# Fitting an antibody to the charged face of an S4 domain

How does an antibody grip a surface that mixes exposed charges with nonpolar patches? Charged groups give up water reluctantly and need suitable partners, while hydrophobic side chains need a close fit. That is the problem posed by this RNA-binding S4 domain-containing protein from Alphaproteobacteria. All structures and binding effects here are computed predictions, with no measurements behind them.

The target sequence: MPETPTEGLRLDKWLWRARFFKTRGLAAKTAEKGFRLNGERSRKTHALVRPGDVLTFRQGAEVRVVRVRALGTRRGPAPEAATLFEDLDPPTAGAGR

The starting antibody variable domains: VH: EVQLVESGGGLIQPGGSLRLSCAASGFSFSVREMSWVRQAPGKGLEWVSVINSFGRTYYADSVKGRFTISRDNSKNTLYLQMSSLRAEDTAVYYCARDELSGFDYWGQGTMVTVSS VL: DIQMTQSPFTLSASVGDRVTITCRASQSIIDDLNWYQQKPGKAPKLLIYAADILQSGVPSRFSGSESGTDFTLTISSLQPEDFATYYCQQDRTYPLTFGQGTKVEIK

Backbone model:
């Protein structure tokens, strides 16, 4: 199915499709604790995201900053999910000791 | 390693102007929200201003109309342009990064003294 | 604007004591409350965010709790390095606001 860029996708569903969370319930719970959409703070789990949007959200102990590249059509395997976003501030691997 | 280094503080007369700078490194500056927080000698913390990654700004009422926050993402630098300075603006000015909840990194601060 | 009323202003304690600092918001902030530690001549350090979540690297003797608009920072067994000034801060709405601070001093 072609994407509908002007329609948007619910934040919790997109986070789940992009494999940031195992379930939509976990994605929704995370969004309820607060996120940023294009720099604006929000707690609306059903906020619509669109290609080009920038999201800031907490994933476990990490704060992720990503740009939405595409909405996708399903929760696919990890290589497909990785195409849905651009990581704008990747977590630092192996924090120094 | 995240580092924030403020500069530009000094002694200035009331009514004067001063520009503070904060050099940032160790993170993707352009996508982070940045704030100024000040502390008068012997006093508590006071939030001054914020600029988000899209350039939207907010100010404490005490500085609204006199201070302007800005950023230059090509130089990884946050600015605070202060004008119409008053004695009550005397403080250490900290630059701080917002990690979504709370200010997770702070600079060492730069002192601004407004005195005749 | 949301006022943050912190108490006490000064607290004297001995190493090993349980220390409790309170902070009240003038209106609901849900769990958008942060705690900072500041030592003389140093920048503040984030201890707790979202009312009760410890920042990475903060010792487990620190904890936060909430009841309505009342928030509490607890140090379960005070250590020598914990003598400092503590601030609460809300980040629910702009302007962001801090409590007045609580100085924890050696008895």
């Amino acid at each position: 199915m072609p994407e509908t860029p002007t329609e948007g996708l619910r934040l919790d569903k997109w986070l789940w499709r992009a494999r940031f969370f195992k379930t939509r319930g976990l994605a929704a719970k995370t969004a309820e604790k607060g996120f940023r959409l294009n720099g604006e703070r929000s707690r609306k789990t059903h906020a619509l995201v669109r290609p080009g949007d920038v999201l800031t959200f907490r994933q476990g102990a990490e704060v992720r900053v990503v740009r939405v590249r595409a909405l996708g059509t399903r929760r696919g395997p990890a290589p497909e999910a990785a195409t849905l976003f651009e990581d704008l501030d990747p977590p630092t691997a192996g924090a120094g000791r | 390693e995240v580092q924030l280094v403020e500069s530009g503080g000094g002694l200035i007369q009331p009514g004067g102007s001063l520009r503070l700078s904060c050099a940032a490194s160790g993170f993707s500056f352009s996508v982070r929200e940045m704030s100024w927080v000040r502390q008068a000698p012997g006093k508590g913390l006071e939030w001054v201003s914020v600029i988000n990654s899209f350039g939207r700004t907010y100010y404490a009422d005490s500085v609204k109309g006199r201070f302007t926050i800005s950023r230059d993402n090509s130089k990884n630098t946050l600015y605070l342009q202060m004008s119409s300075l008053r004695a009550e603006d005397t403080a250490v000015y900290y630059c701080a990064r917002d990690e979504l909840s709370g200010f997770d990194y702070w600079g060492q601060g730069t002192m601004v003294t407004v005195s005749s | 604007d949301i006022q943050m009323t912190q108490s006490p202003f000064t607290l004297s304690a001995s190493v090993g004591d349980r220390v409790t600092i309170t902070c009240r918001a003038s209106q609901s902030i849900i769990d958008d409350l942060n705690w900072y530690q500041q030592k003389p001549g140093k920048a503040p350090k984030l201890l707790i965010y979202a009312a009760d979540i410890l920042q990475s690297g903060v010792p487990s003797r620190f904890s936060g709790s909430e009841s309505g608009t009342d928030f509490t920072l607890t140090i379960s067994s005070l250590q020598p390095e914990d003598f400092a000034t503590y601030y609460c801060q809300q980040d629910r709405t702009y302007p962001l606001t801090f409590g007045q601070g609580t100085k924890v001093e050696i008895k």

Residues are numbered sequentially along each chain. Antibody residues are marked heavy-chain or light-chain, and unmarked residues belong to the target. Each mutant is compared with the parent, the best design so far.

## The central strands and their charged rim

Changing heavy-chain arginine 32 to histidine and leucine 100 to valine would impair recognition of the target. True? True, predicted recognition falls sharply. In the parent, heavy-chain Arg32 forms a salt bridge with Asp89, and heavy-chain Leu100 rests against Phe35, Arg36, Phe57 and Val63. Histidine is mostly neutral and valine is shorter, so either could be responsible. The mutant cannot be placed reliably, leaving its contacts unknown.

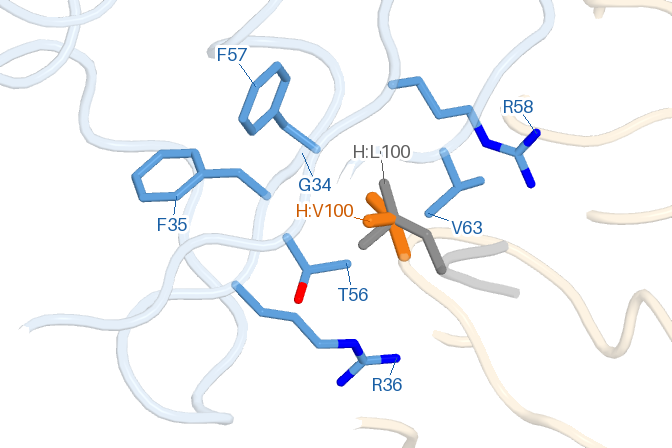
Heavy-chain leucine 100 to valine near Phe35, Phe57 and Val63, with the old side chain gray, the new one orange and target residues blue. Only one of the repeated predictions is pictured each time, with dashes for its possible hydrogen bonds; a bond that most other predictions lack is treated as absent in the text.

Are light-chain tyrosine 49 to glutamine and tyrosine 94 to alanine likely to make the antibody stickier? No, predicted binding is about the same. At framework position 49, glutamine keeps tyrosine's hydrogen bond to Arg58 but loses its packing, while other side chains move against that arginine. Light-chain Tyr94 only grazes Arg41, so alanine probably sacrifices little.

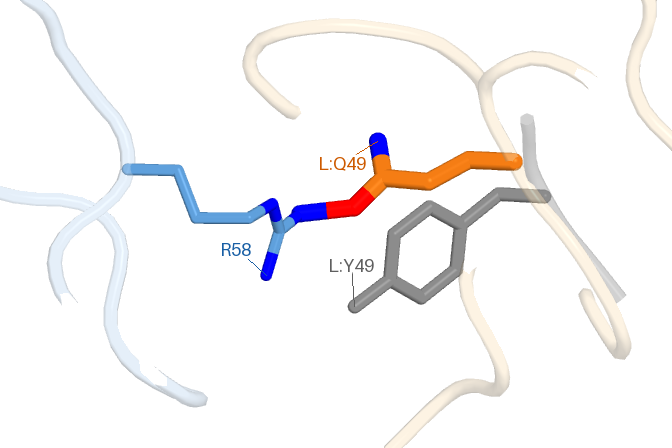
Light-chain tyrosine 49 to glutamine beside Arg58.

How would binding shift with heavy-chain serine 101 to alanine and light-chain aspartate 31 to glutamate? It is predicted to hold steady. Alanine, like serine, merely brushes Arg58. The longer light-chain acid trades a salt bridge with Arg43 for one with Lys33, plausibly an even exchange.

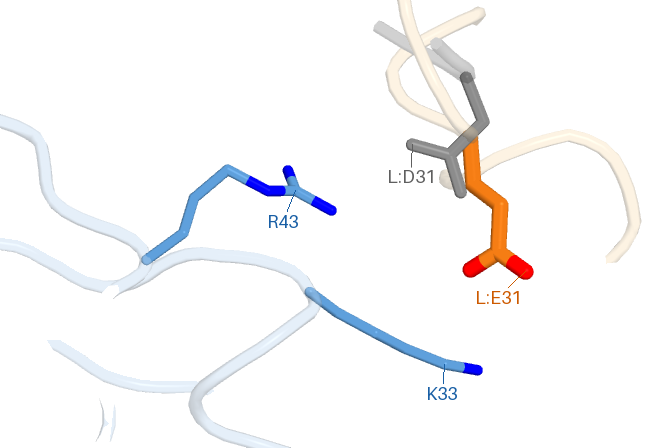
Light-chain aspartate 31 to glutamate with Lys33 and Arg43.

Does a mutant with heavy-chain leucine 100 to isoleucine and light-chain tyrosine 49 to methionine sort as stronger, weaker or unchanged? Essentially unchanged, by prediction. Isoleucine stays against Phe35 and Phe57, exchanging Arg36 and Val63 for Gly34 and Thr56. Methionine lies along Arg58 without tyrosine's hydrogen bond. Both spots appear to accept a reshaped hydrophobic group.

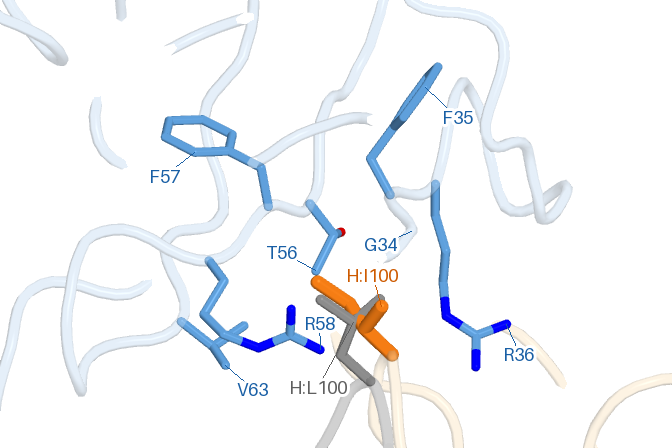
Heavy-chain leucine 100 to isoleucine among Gly34, Phe35, Thr56 and Phe57.

Suppose heavy-chain arginine 56 to histidine and light-chain aspartate 32 to asparagine are said to impair recognition. Is that true? No, modelled recognition stays steady. Histidine replaces a salt bridge to Glu40 with a hydrogen bond, and asparagine leaves Arg43 to bond with the Lys33 backbone. Neutral polar contacts seem adequate here, perhaps because water weakens exposed ion pairs.

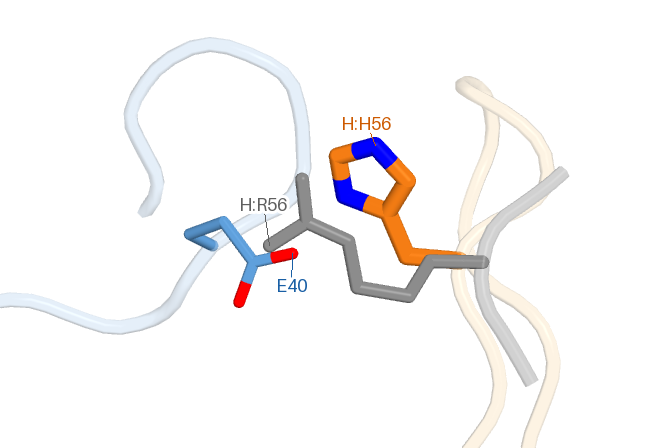
Heavy-chain arginine 56 to histidine beside Glu40.

Should heavy-chain serine 28 to tyrosine and leucine 100 to aspartate give a tighter grip? No, the predicted grip is far weaker. The parent's small serine hydrogen-bonds to Asp89 and the Leu88 backbone, where tyrosine may not fit. Aspartate would bring charge to the hydrophobic patch around Phe35 and Phe57. Either could hurt, and no dependable model of the complex emerges to separate them.

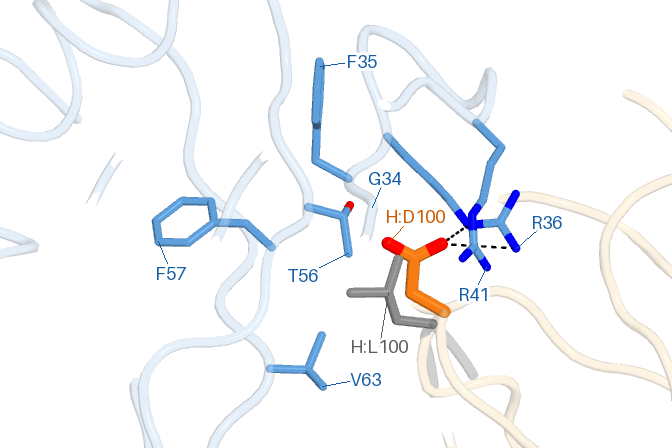
Heavy-chain leucine 100 to aspartate near Phe35, Arg36 and Phe57.

What happens to binding with heavy-chain glutamate 33 to lysine and light-chain aspartate 32 to asparagine? It is expected to change little. Lysine still leans on Arg36, but puts positive charge where glutamate paired with Arg36 and Arg41. Heavy-chain Asp98 also loses its bridge to Arg41, and asparagine holds Arg43 by a hydrogen bond instead of a salt bridge. The contacts do not explain this tolerance.

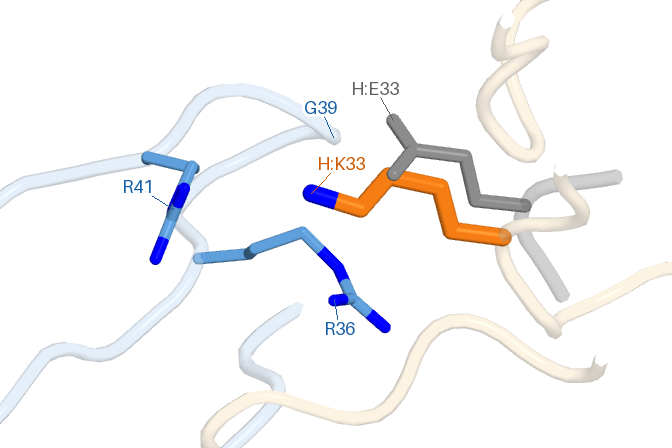
Heavy-chain glutamate 33 to lysine with Arg36 and Arg41.

## The loops around Gly39 and Asp89

Where do heavy-chain valine 31 to methionine and asparagine 52 to tyrosine belong: stronger, weaker or no change? Much weaker, the prediction says. Valine nestles against Val65 and Leu88, and asparagine hydrogen-bonds to the Gly39 backbone. Both replacements are larger and might crowd these contacts, but the mutant's placement is too uncertain to tell.

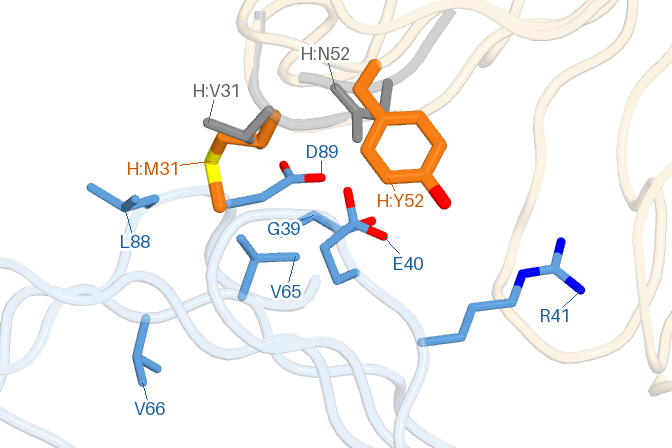
Heavy-chain valine 31 to methionine and asparagine 52 to tyrosine, overlaid on the parent's pose near Gly39, Val65 and Leu88.

True or false: heavy-chain arginine 32 to lysine and light-chain isoleucine 30 to arginine would impair recognition? False; predicted recognition improves greatly, and this mutant becomes the parent. Lysine preserves the salt bridge to Asp89. The new arginine lies against Arg43, which isoleucine hardly reached; arginines can stack despite their like charges. Heavy-chain Leu100 also swaps packing on Arg36 for a backbone hydrogen bond. Neither substitution can be credited alone.

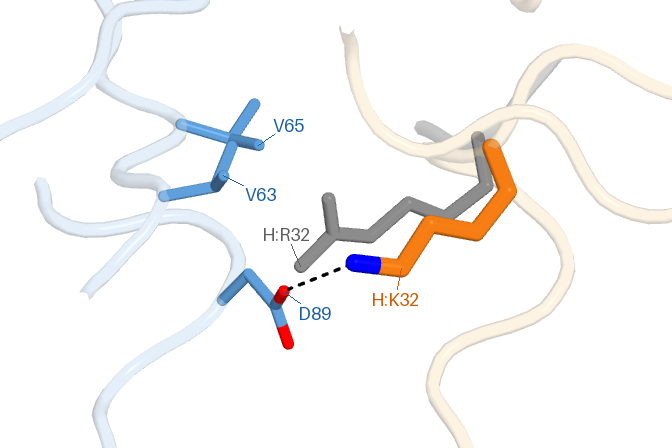
Heavy-chain arginine 32 to lysine near Val63, Val65 and Asp89.

Is the antibody likely to be stickier with heavy-chain serine 28 to threonine and serine 101 to phenylalanine? Yes, it is predicted to be stickier, and both are carried forward. Threonine retains the hydrogen bond to Asp89. Where serine scarcely met Arg58, phenylalanine contacts Lys33, Gly34 and Arg58. A ring suits the long hydrocarbon stems of lysine and arginine, a plausible though unisolated source of the gain.

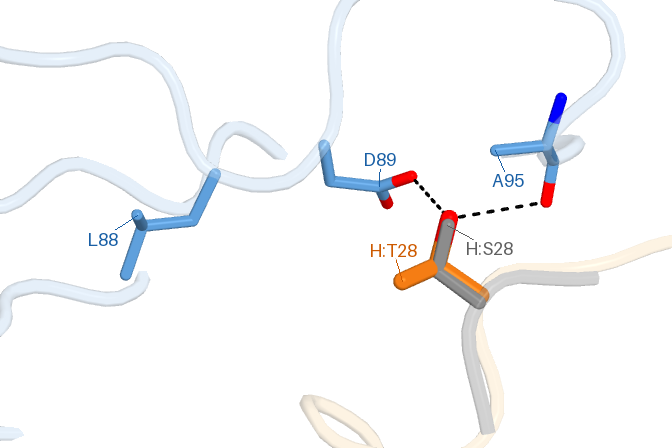
Heavy-chain serine 28 to threonine near Leu88, Asp89 and Ala95.

How would binding respond to heavy-chain threonine 28 to alanine and light-chain aspartate 32 to tyrosine? It is predicted to weaken greatly. Alanine touches Asp89 but cannot offer threonine's hydroxyl, and tyrosine rests on Arg43 in place of a salt bridge. Heavy-chain hydrogen bonds to Gly39 and Glu40 also disappear. Since earlier mutants tolerate neutral asparagine at light-chain 32, the missing hydroxyl or the added bulk seems likelier to matter than the lost charge.

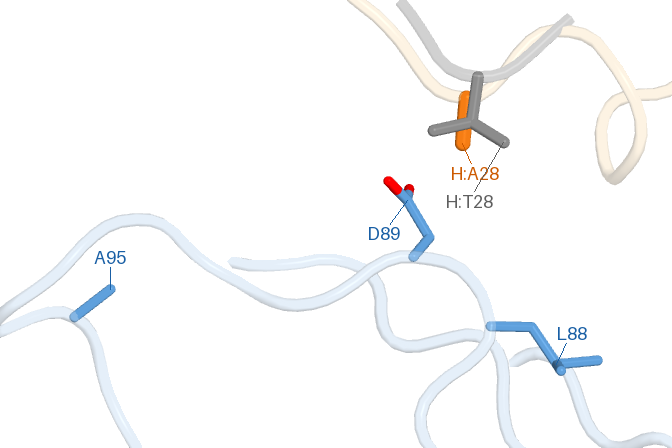
Heavy-chain threonine 28 to alanine near Leu88 and Asp89.

Stronger, weaker or unchanged: which describes heavy-chain phenylalanine 54 to glycine with tyrosine 58 to histidine? Far weaker, as modelled. Phenylalanine covers Asn38, Gly39 and Val54, tyrosine hydrogen-bonds to Glu40, and neither replacement keeps a lasting contact. The antibody shifts and loses backbone hydrogen bonds to Arg36, suggesting that this loop helps set its position.

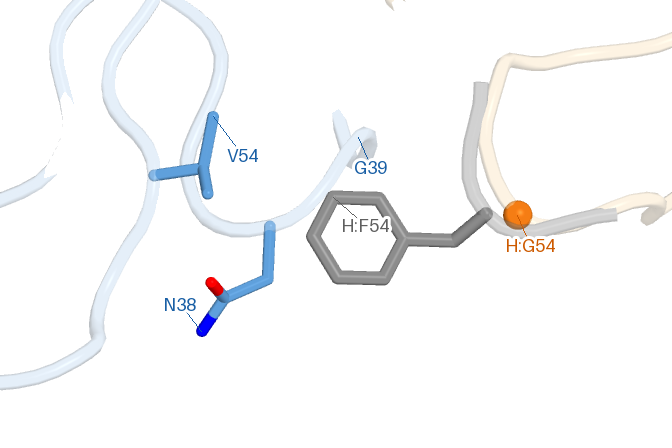
Heavy-chain phenylalanine 54 to glycine with Asn38, Gly39 and Val54.

Heavy-chain phenylalanine 27 to aspartate and arginine 97 to serine would impair recognition. Does that claim hold? It does; predicted recognition drops steeply. Phenylalanine only skims Gly96 and Arg97, but aspartate puts negative charge near Asp89, and the bridge from heavy-chain Lys32 to Asp89 vanishes. Repulsion is one possible cause. Heavy-chain 97 has no persistent target contact either way, though it may support its own loop.

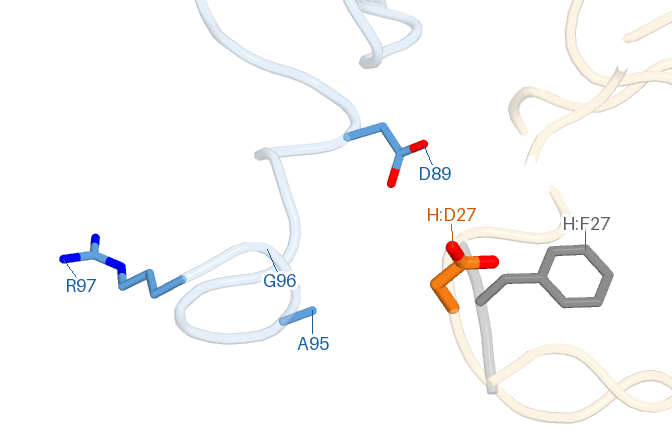
Heavy-chain phenylalanine 27 to aspartate near Asp89, Gly96 and Arg97.

## Arg36, Val63 and their surroundings

Would heavy-chain glycine 26 to threonine and aspartate 98 to phenylalanine make the antibody cling better? No, predicted affinity barely moves. Threonine drops glycine's faint contact with Ala95 and Gly96. Phenylalanine gives up salt bridges to Arg36 and Arg41, and a backbone bond to Arg36, but lies against both arginines. Aromatic contact with their positive charges may compensate.

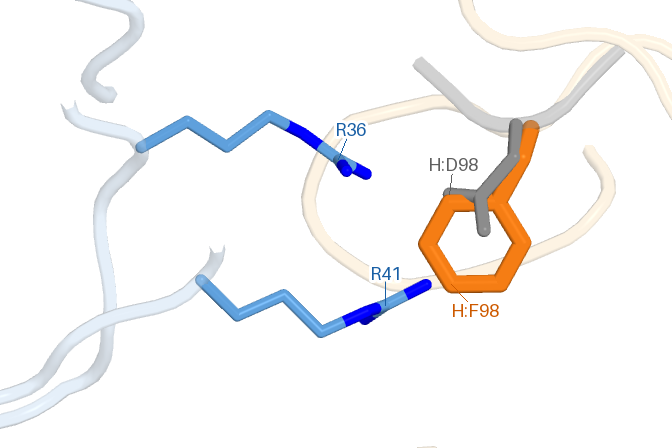
Heavy-chain aspartate 98 to phenylalanine with Arg36 and Arg41.

Which way would binding move with heavy-chain tyrosine 58 to asparagine and glutamate 99 to aspartate? Prediction puts it about level. Asparagine loses the hydrogen bond to Glu40. Aspartate keeps glutamate's Val63 contact and backbone bond to Arg36, while no longer sitting close to Asp89. The Glu40 bond looks dispensable, which points toward heavy-chain Phe54 as the costlier loss earlier.

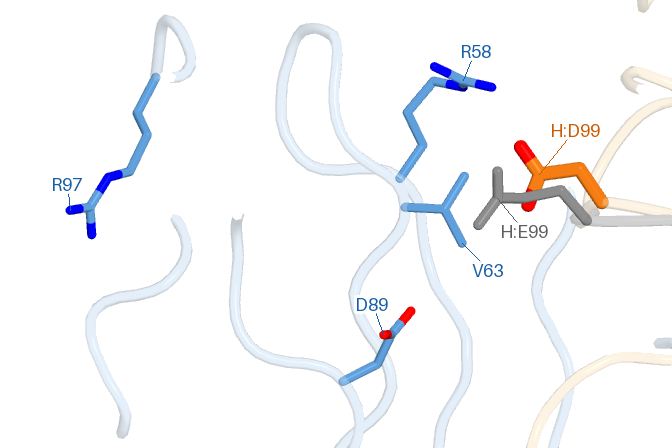
Heavy-chain glutamate 99 to aspartate near Val63 and Asp89.

Which bin takes heavy-chain glutamate 99 to lysine with light-chain aspartate 91 to lysine: stronger, weaker or no change? Stronger, by prediction, making this the new parent. Heavy-chain Lys99 keeps the Arg36 and Val63 contacts, removes an acid near Asp89, and reaches Arg97, hydrogen-bonding to its backbone. Light-chain Lys91 turns a marginal Arg41 contact into a backbone hydrogen bond, despite nearing positive Arg36. Arg41 switches from heavy-chain acids to light-chain Asp32. The gain belongs to the pair.

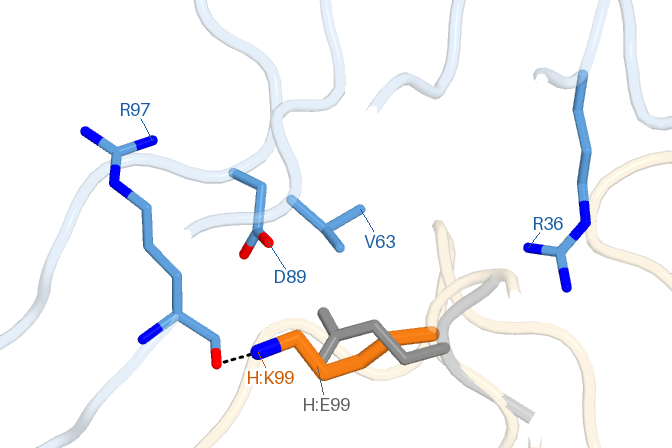
Heavy-chain glutamate 99 to lysine with Arg36, Val63, Asp89 and Arg97.

Is it true that heavy-chain valine 31 to serine and light-chain aspartate 31 to glutamate would impair recognition? Yes, severely so in the prediction, which finds no trustworthy binding arrangement. The parent's valine sits against Val65 and Asp89, and its aspartate bridges Lys33 and Arg43. An earlier mutant tolerates this glutamate, so suspicion falls on the small, polar serine, although the parent has since changed.

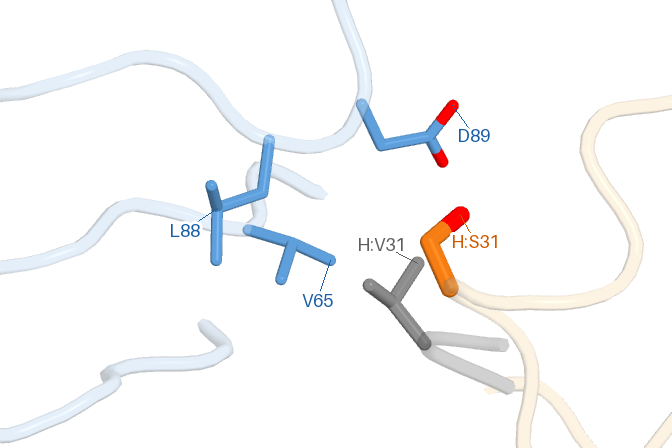
Heavy-chain valine 31 to serine near Val65, Leu88 and Asp89.

## What this surface asks for

The best design carries heavy-chain Thr28, Lys32, Lys99 and Phe101 with light-chain Arg30 and Lys91. Its modelled interface is confident, and it is predicted to bind far better than the starting antibody.

Its sequence: VH: EVQLVESGGGLIQPGGSLRLSCAASGFTFSVKEMSWVRQAPGKGLEWVSVINSFGRTYYADSVKGRFTISRDNSKNTLYLQMSSLRAEDTAVYYCARDKLFGFDYWGQGTMVTVSS VL: DIQMTQSPFTLSASVGDRVTITCRASQSIRDDLNWYQQKPGKAPKLLIYAADILQSGVPSRFSGSESGTDFTLTISSLQPEDFATYYCQQKRTYPLTFGQGTKVEIK

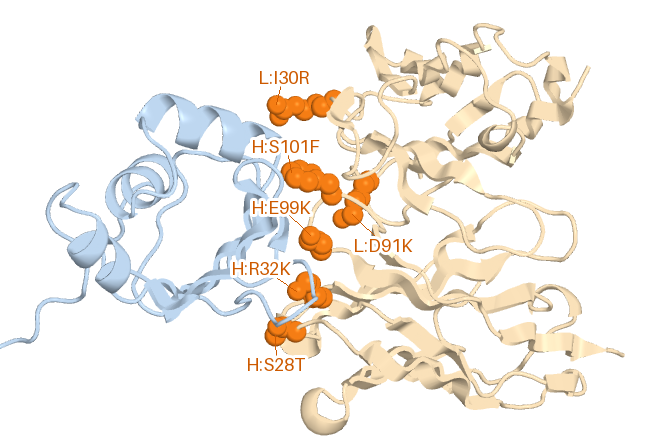
The final complex, with the target pale blue, the antibody pale orange and side chains that differ from the start as orange spheres.

With substitutions made in pairs, individual preferences remain inferences. The predictions favor nonpolar contacts from the heavy chain: leucine or isoleucine at 100 against Phe35 and Phe57, valine at 31 against Val65, and aromatic rings at 54 by Val54 and at 101 by Lys33 and Arg58. Around Asp89 they favor a small hydroxyl-bearing residue at heavy-chain 28, a positive charge at 32, and lysine at 99 extending toward Arg97.

The charged rim appears more forgiving. The favored light chain offers acids at 31 and 32 to Lys33, Arg41 and Arg43, yet also carries Arg30 and Lys91, so simple charge matching is an incomplete guide. The predictions argue against acids at heavy-chain 27 or 100, stripping away the side chain at heavy-chain 54, resizing heavy-chain 31, and adding bulky rings at heavy-chain 28 and 52 or light-chain 32.